# Nanobody substitutions at the surface of a Hymenobacter DUF6970 protein

Target, a DUF6970 domain-containing protein from Hymenobacter (possibly a single domain of it): MKRTLTLIMLGTLGLNACKKDEVTEDIPGCITQEVEAFTVNSTCKTTGLTTGASVKQYRFQNDLVYVFDEGSCQAGFSLVYNQKCEGIGSLGGFAGSTKINGESFSKAEFMRTIWQN

Starting nanobody (VHH): QVQLVESGGGLVQAGGSLRLSCAASGNISNNKIMGWYRQTPGSQRELVATIELFAGSTAGNTNYVDSVKGRFTISGDNAKNTVYLQMSSLKPEDTAVYYCNLKQFIRPPGNYEDYWGQGTQVTVSS

The target site spans a helix bearing E34, F38 and N41, strands bearing F68, F77, L79, Y81 and I88–S90, and loops that include E86, G87 and F94–G102. The binder's CDR2 initially lies along target G87–G89, while CDR3 reaches across F77 to the helix.

All structures and binding effects described here are inferred by computation, not observed. Numbering is sequential along each chain rather than by an antibody scheme. Each round makes substitutions in the parent, the best binder up to that point.

## The central face around F77 and L79

Round 1 makes K103L and G110P in CDR3, where K103 only grazes target F77 and G110 grazes F38 and E70. The modelled interaction gets stronger, and this variant becomes the parent. L103 rests against F77, and P110 against F38 and N41. Binder E52 and R107 gain hydrogen bonds, while some other CDR3 packing is lost. Nonpolar side chains probably suit these aromatic surfaces, although the two contributions cannot be separated.

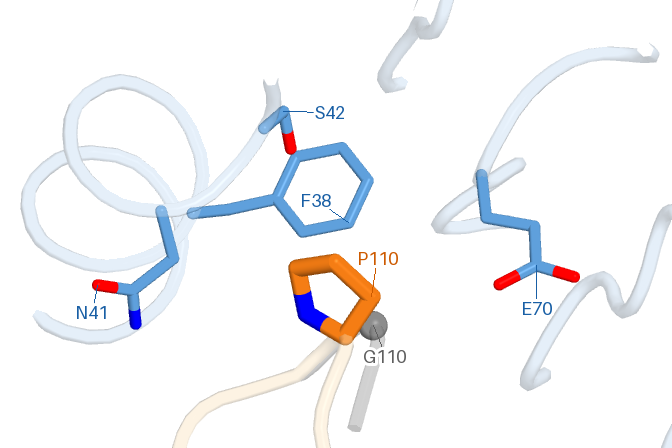
G110P beside target F38, N41, S42 and E70, with the old residue in gray, the new one in orange and the target in blue. Dashes in these pictures mark polar contacts in a single prediction; the discussion ignores those that don't recur across predictions.

Round 2 combines F54K and F105G. In CDR2, F54 covers target L79 and G87–G89; in CDR3, F105 lies against F77 and L79. The pair is predicted to be strongly deleterious. No reliable binding arrangement emerges, plausibly because a charge and a gap replace two rings at the hydrophobic centre.

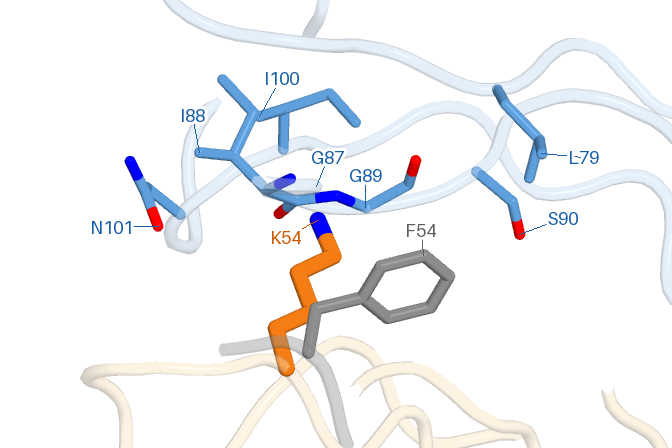
F54K laid onto the parent's pose, with target L79, G87–S90, I100 and N101.

Round 3 pairs F105G with I33N in CDR1, where I33 lightly brushes target F77 and S90. The variant underperforms badly in silico. Again it cannot be placed with confidence. Removal of the F105 ring, common to both rounds, is the likelier cause, but it is never tested alone.

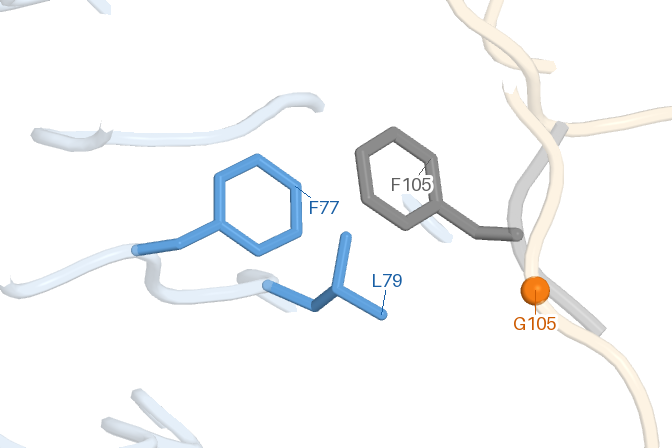
F105G with target F77 and L79.

Round 4 introduces A59S and Y112F. Binder A59 sits at the fringe of target N101 and G102, and Y112 leans on F77. The modelled interaction gets weaker. Both new residues keep their predecessors' contacts, which leaves the decline unexplained.

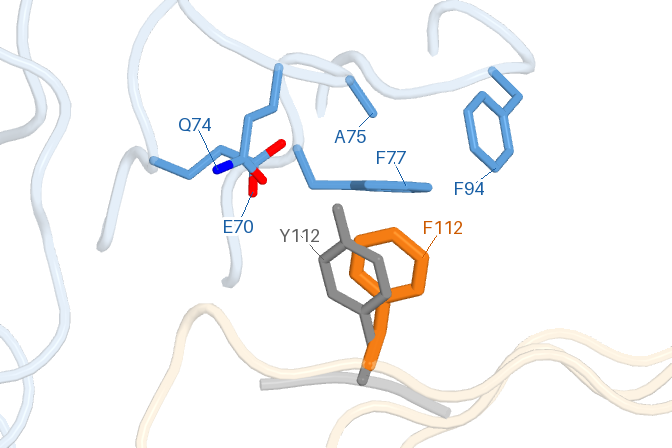
Y112F with target E70, Q74, A75, F77 and F94.

## The E86–G87 edge and the CDR3 contacts

Round 5 tests G56Q with Y112L. Binder G56 forms a backbone-to-backbone hydrogen bond with target G87, and Y112 contacts F77. The predicted effect is strongly deleterious. L112 still reaches F77, but Q56 lies against E86 without the backbone bond, and binder S57 leaves target I88. Despite small gains nearby, this suggests that glycine permits a close backbone approach that a side chain disrupts.

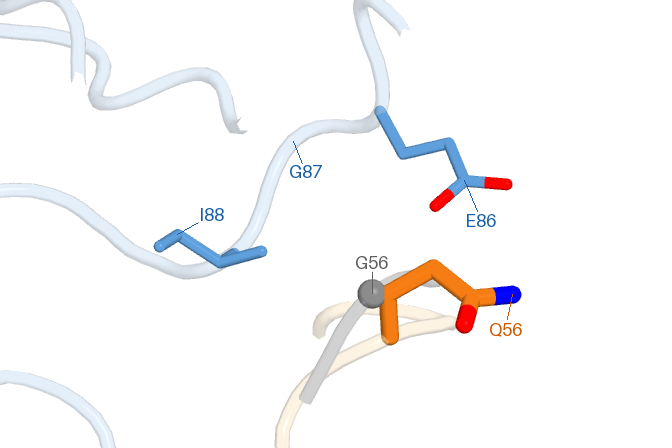
G56Q with target E86, G87 and I88.

Round 6 makes F105L and R107G. F105 spans target F77 and L79, while R107 forms a salt bridge with E34 and a hydrogen bond to the C85 backbone. In silico, the variant underperforms by a wide margin. L105 retains only F77, G107 merely skims L79 and Y81, and binder L103 loses F77. New packing by binder P108 apparently cannot offset the loss of both a charge pair and a ring.

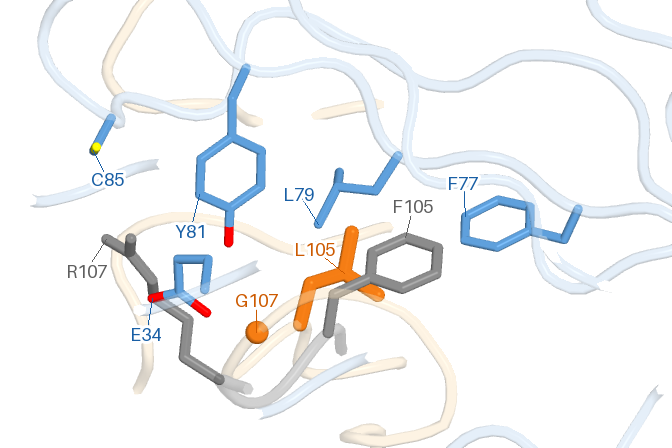
R107G and F105L with target E34, F77, L79, Y81 and C85.

Round 7 combines F105L with Y112M, replacing two binder rings that contact target F77. The modelled interaction gets much weaker. The nanobody adopts a different pose, with L105 against target N41 and M112 lacking any persistent contact. Aromatic packing around F77 may help fix the binder's orientation.

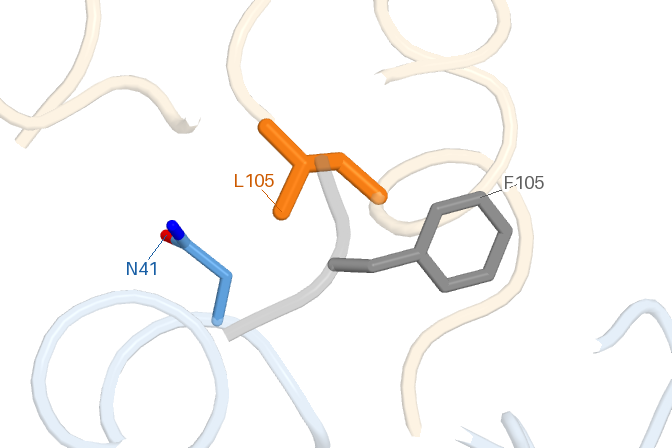
F105L near target N41, with the parent laid onto the variant's pose.

Round 8 returns to the binder's backbone bond with target G87 and its ring against F77, through G56E and Y112N. The variant underperforms in silico. E56 loses the bond and sits against the like-charged target E86, and binder S57 again leaves I88. N112 trades F77 packing for a hydrogen bond to E70, which may partly compensate, since the decline is smaller than in round 5.

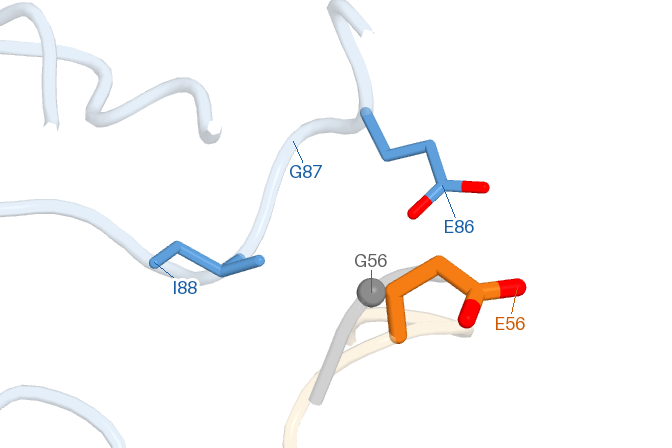
G56E with target E86, G87 and I88.

## The helix and the neighbouring strands

Round 9 makes F54Q and P110Q, at binder residues that cover target L79 and G87–G89, and F38 and N41, respectively. These substitutions are predicted to be highly deleterious. The model settles on no dependable complex. Flexible polar amides are probably poor replacements for rings at two separate packing sites.

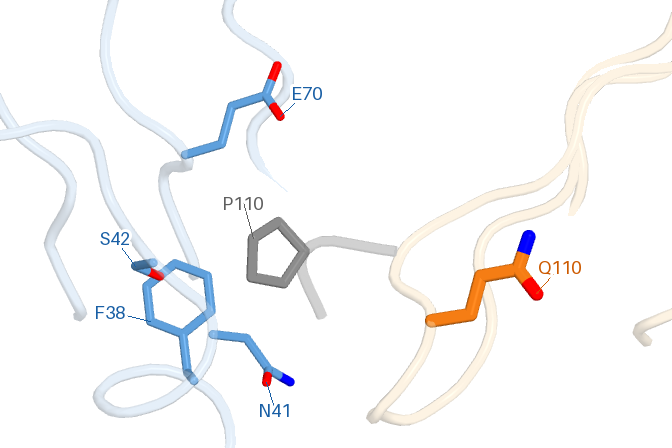
P110Q laid onto the parent's pose, with target F38, N41, S42 and E70.

Round 10 introduces N31M in CDR1 and P109L in CDR3. N31 makes only glancing contact with target G87, and P109 sits against F38 and F68. The variant outperforms the parent in silico and replaces it. M31 meets Y81 and G87, while L109 nestles among F38, L79 and Y81. The backbones of binder residues 108–110 now hydrogen-bond to target N41, although binder E52 loses its bond to S97. The likely benefit is fuller burial of the Y81 patch and a CDR3 tip better seated on the helix.

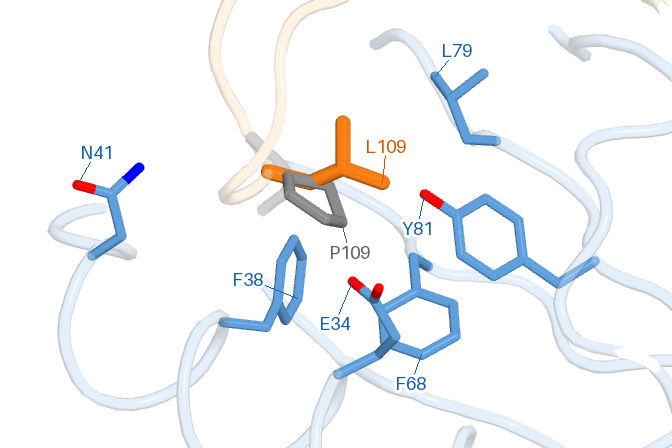
P109L with target E34, F38, N41, F68, L79 and Y81.

Round 11 changes the same positions with M31T and L109W, where M31 contacts target Y81 and G87, and L109 contacts F38, N41, L79 and Y81. The modelled interaction gets weaker. T31 makes no lasting contact. W109 spreads over F38, F68, E70, F77 and L79 and bonds to the F68 backbone, but gives up Y81 and its backbone bond to N41. Broader contact does not seem to repay these losses.

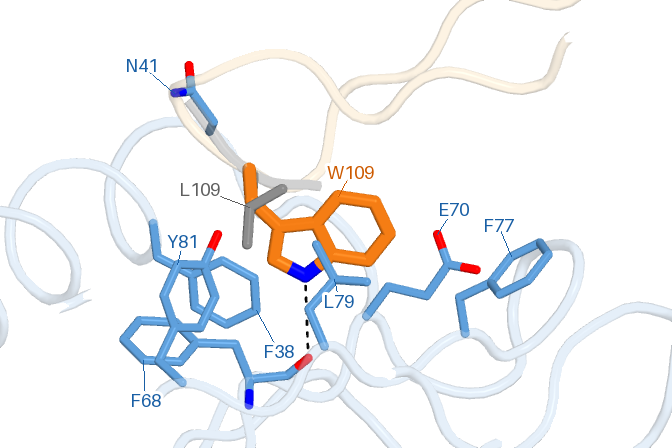
L109W with target F38, N41, F68, E70, F77, L79 and Y81.

Round 12 pairs F54Y with the reversion L109P. Both old residues touch target L79; F54 also covers G87–G89, and L109 contacts F38, N41 and Y81. The predicted result is strongly deleterious. Y54 keeps only G89, and P109 returns to F38 and F68. Binder M31 loses Y81, and binder E52 exchanges its S90 hydrogen bonds for one to S97. The added hydroxyl may fit poorly, compounding the loss of leucine's packing.

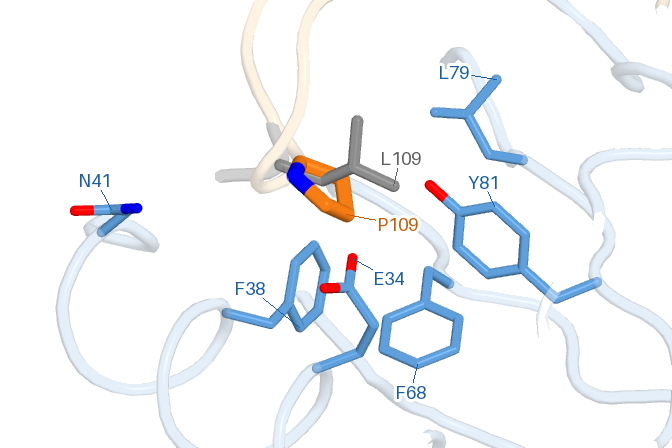
L109P with target E34, F38, N41, F68, L79 and Y81.

## The periphery

Round 13 makes K32V in CDR1 and Q104D in CDR3, where neither old residue consistently touches the target. The pair is predicted to be beneficial and is carried into the new parent. V32 and D104 also stay clear of the target, but binder framework residues L47 and N63 now meet target A95, and N63 hydrogen-bonds to S97. The effect is presumably indirect, perhaps through loop shape or reduced positive charge.

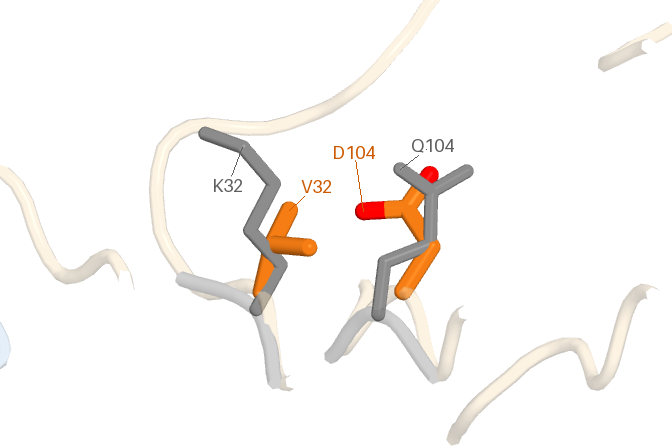
K32V and Q104D, with no target residue close enough to be drawn.

## The L79 and G87–G89 surface

Round 14 tests F54M and F105V, replacing the binder rings over target L79 and G87–G89, and over F77 and L79. The modelled interaction gets far weaker. M54 keeps the same partners, but V105 reaches only L79. Binder L103 loses target F77 and F94, and P108 loses its bond to N41. Hydrophobicity alone appears insufficient, and size and flatness probably matter too.

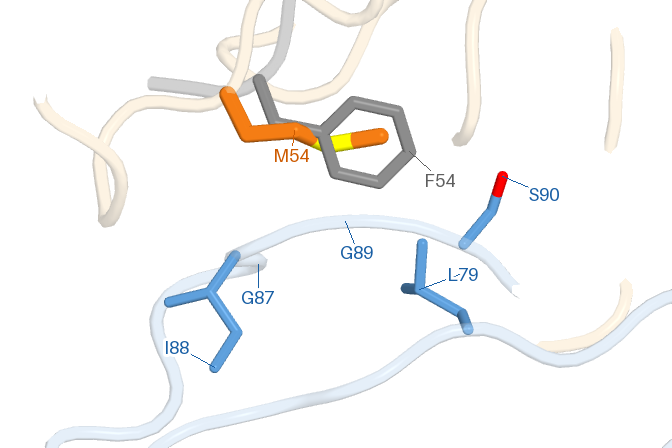
F54M with target L79 and G87–S90.

Round 15 combines F54Y, at that same surface, with P108H, where the proline backbone bonds to target N41. The variant underperforms severely in silico. Y54 covers G87–G89 but, as in round 12, misses L79. H108 hydrogen-bonds to target E34, while binder R107 loses its E34 salt bridge and its hydrogen bond to Y81. Histidine may displace the more valuable arginine, although tyrosine could share the blame.

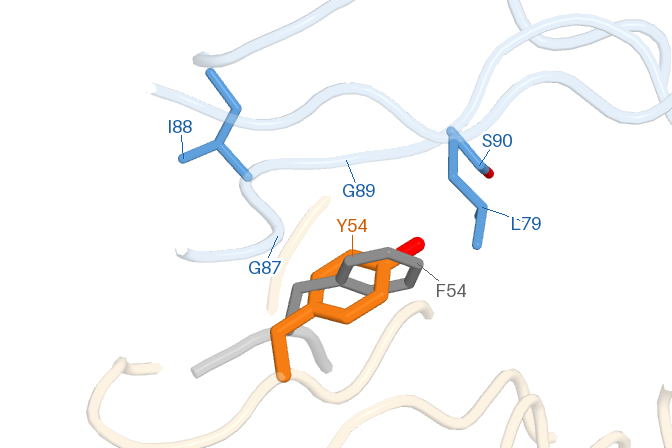
F54Y with target L79 and G87–S90.

Round 16 makes F54L and G56W, altering both the binder's cover over target L79 and G87–G89 and its backbone bond to G87. The combination is predicted to be very deleterious. L54 retains only I88, and W56 finds no stable partner. Binder S57 loses I88 and N101, and M31 loses Y81. A smaller residue at 54 and a bulky one at 56 probably unseat CDR2.

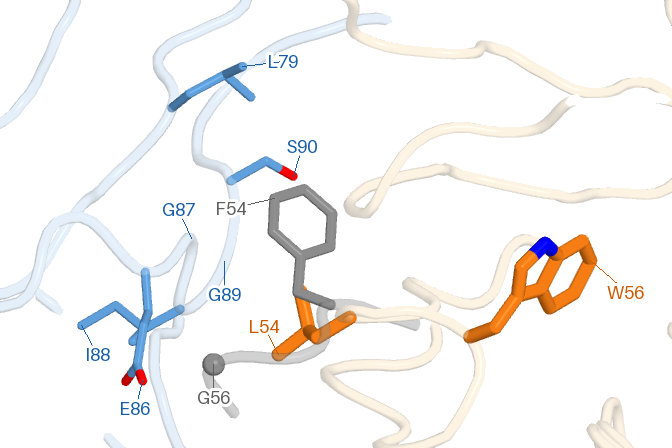
F54L and G56W with target L79 and E86–S90.

## The whole interface

The best design is the round 13 variant, carrying N31M, K32V, K103L, Q104D, P109L and G110P. Its modelled interaction is far stronger than that of the starting nanobody, and its interface is predicted with confidence.

Final nanobody: QVQLVESGGGLVQAGGSLRLSCAASGNISNMVIMGWYRQTPGSQRELVATIELFAGSTAGNTNYVDSVKGRFTISGDNAKNTVYLQMSSLKPEDTAVYYCNLLDFIRPLPNYEDYWGQGTQVTVSS

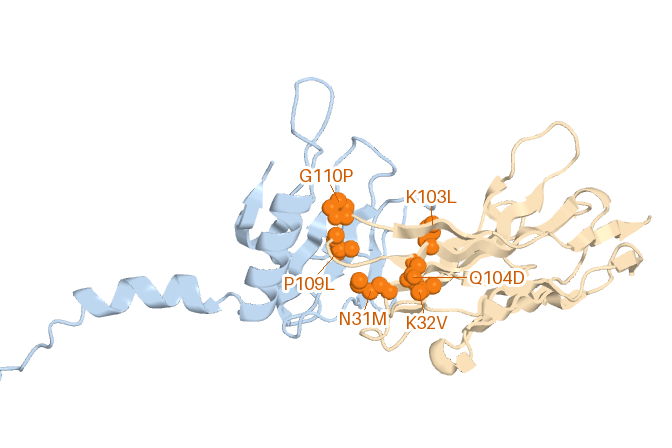
The final complex, with the target in pale blue, the binder in pale orange and side chains that differ from the start as orange spheres.

Because substitutions come in pairs, preferences at single positions remain inferences. The predictions favor phenylalanine at binder 54 and 105, covering target F77, L79 and G87–G89, with L103 and Y112 also around F77. Medium-sized nonpolar side chains at binder 31 and 109 suit target Y81, and prolines at 108 and 110 suit the CDR3 tip beside the helix.

Around this core, the predictions favor binder G56 for backbone pairing with target G87 and R107 for the salt bridge to E34. The hydrogen bonds from binder E52, S57, N61 and N63 to the target's S90–G102 stretch also appear worth keeping. The predictions disfavor smaller or more polar replacements for the two phenylalanines, even tyrosine at 54. They also disfavor adding a side chain at 56, or making changes that uncover target Y81 or break the E34 salt bridge.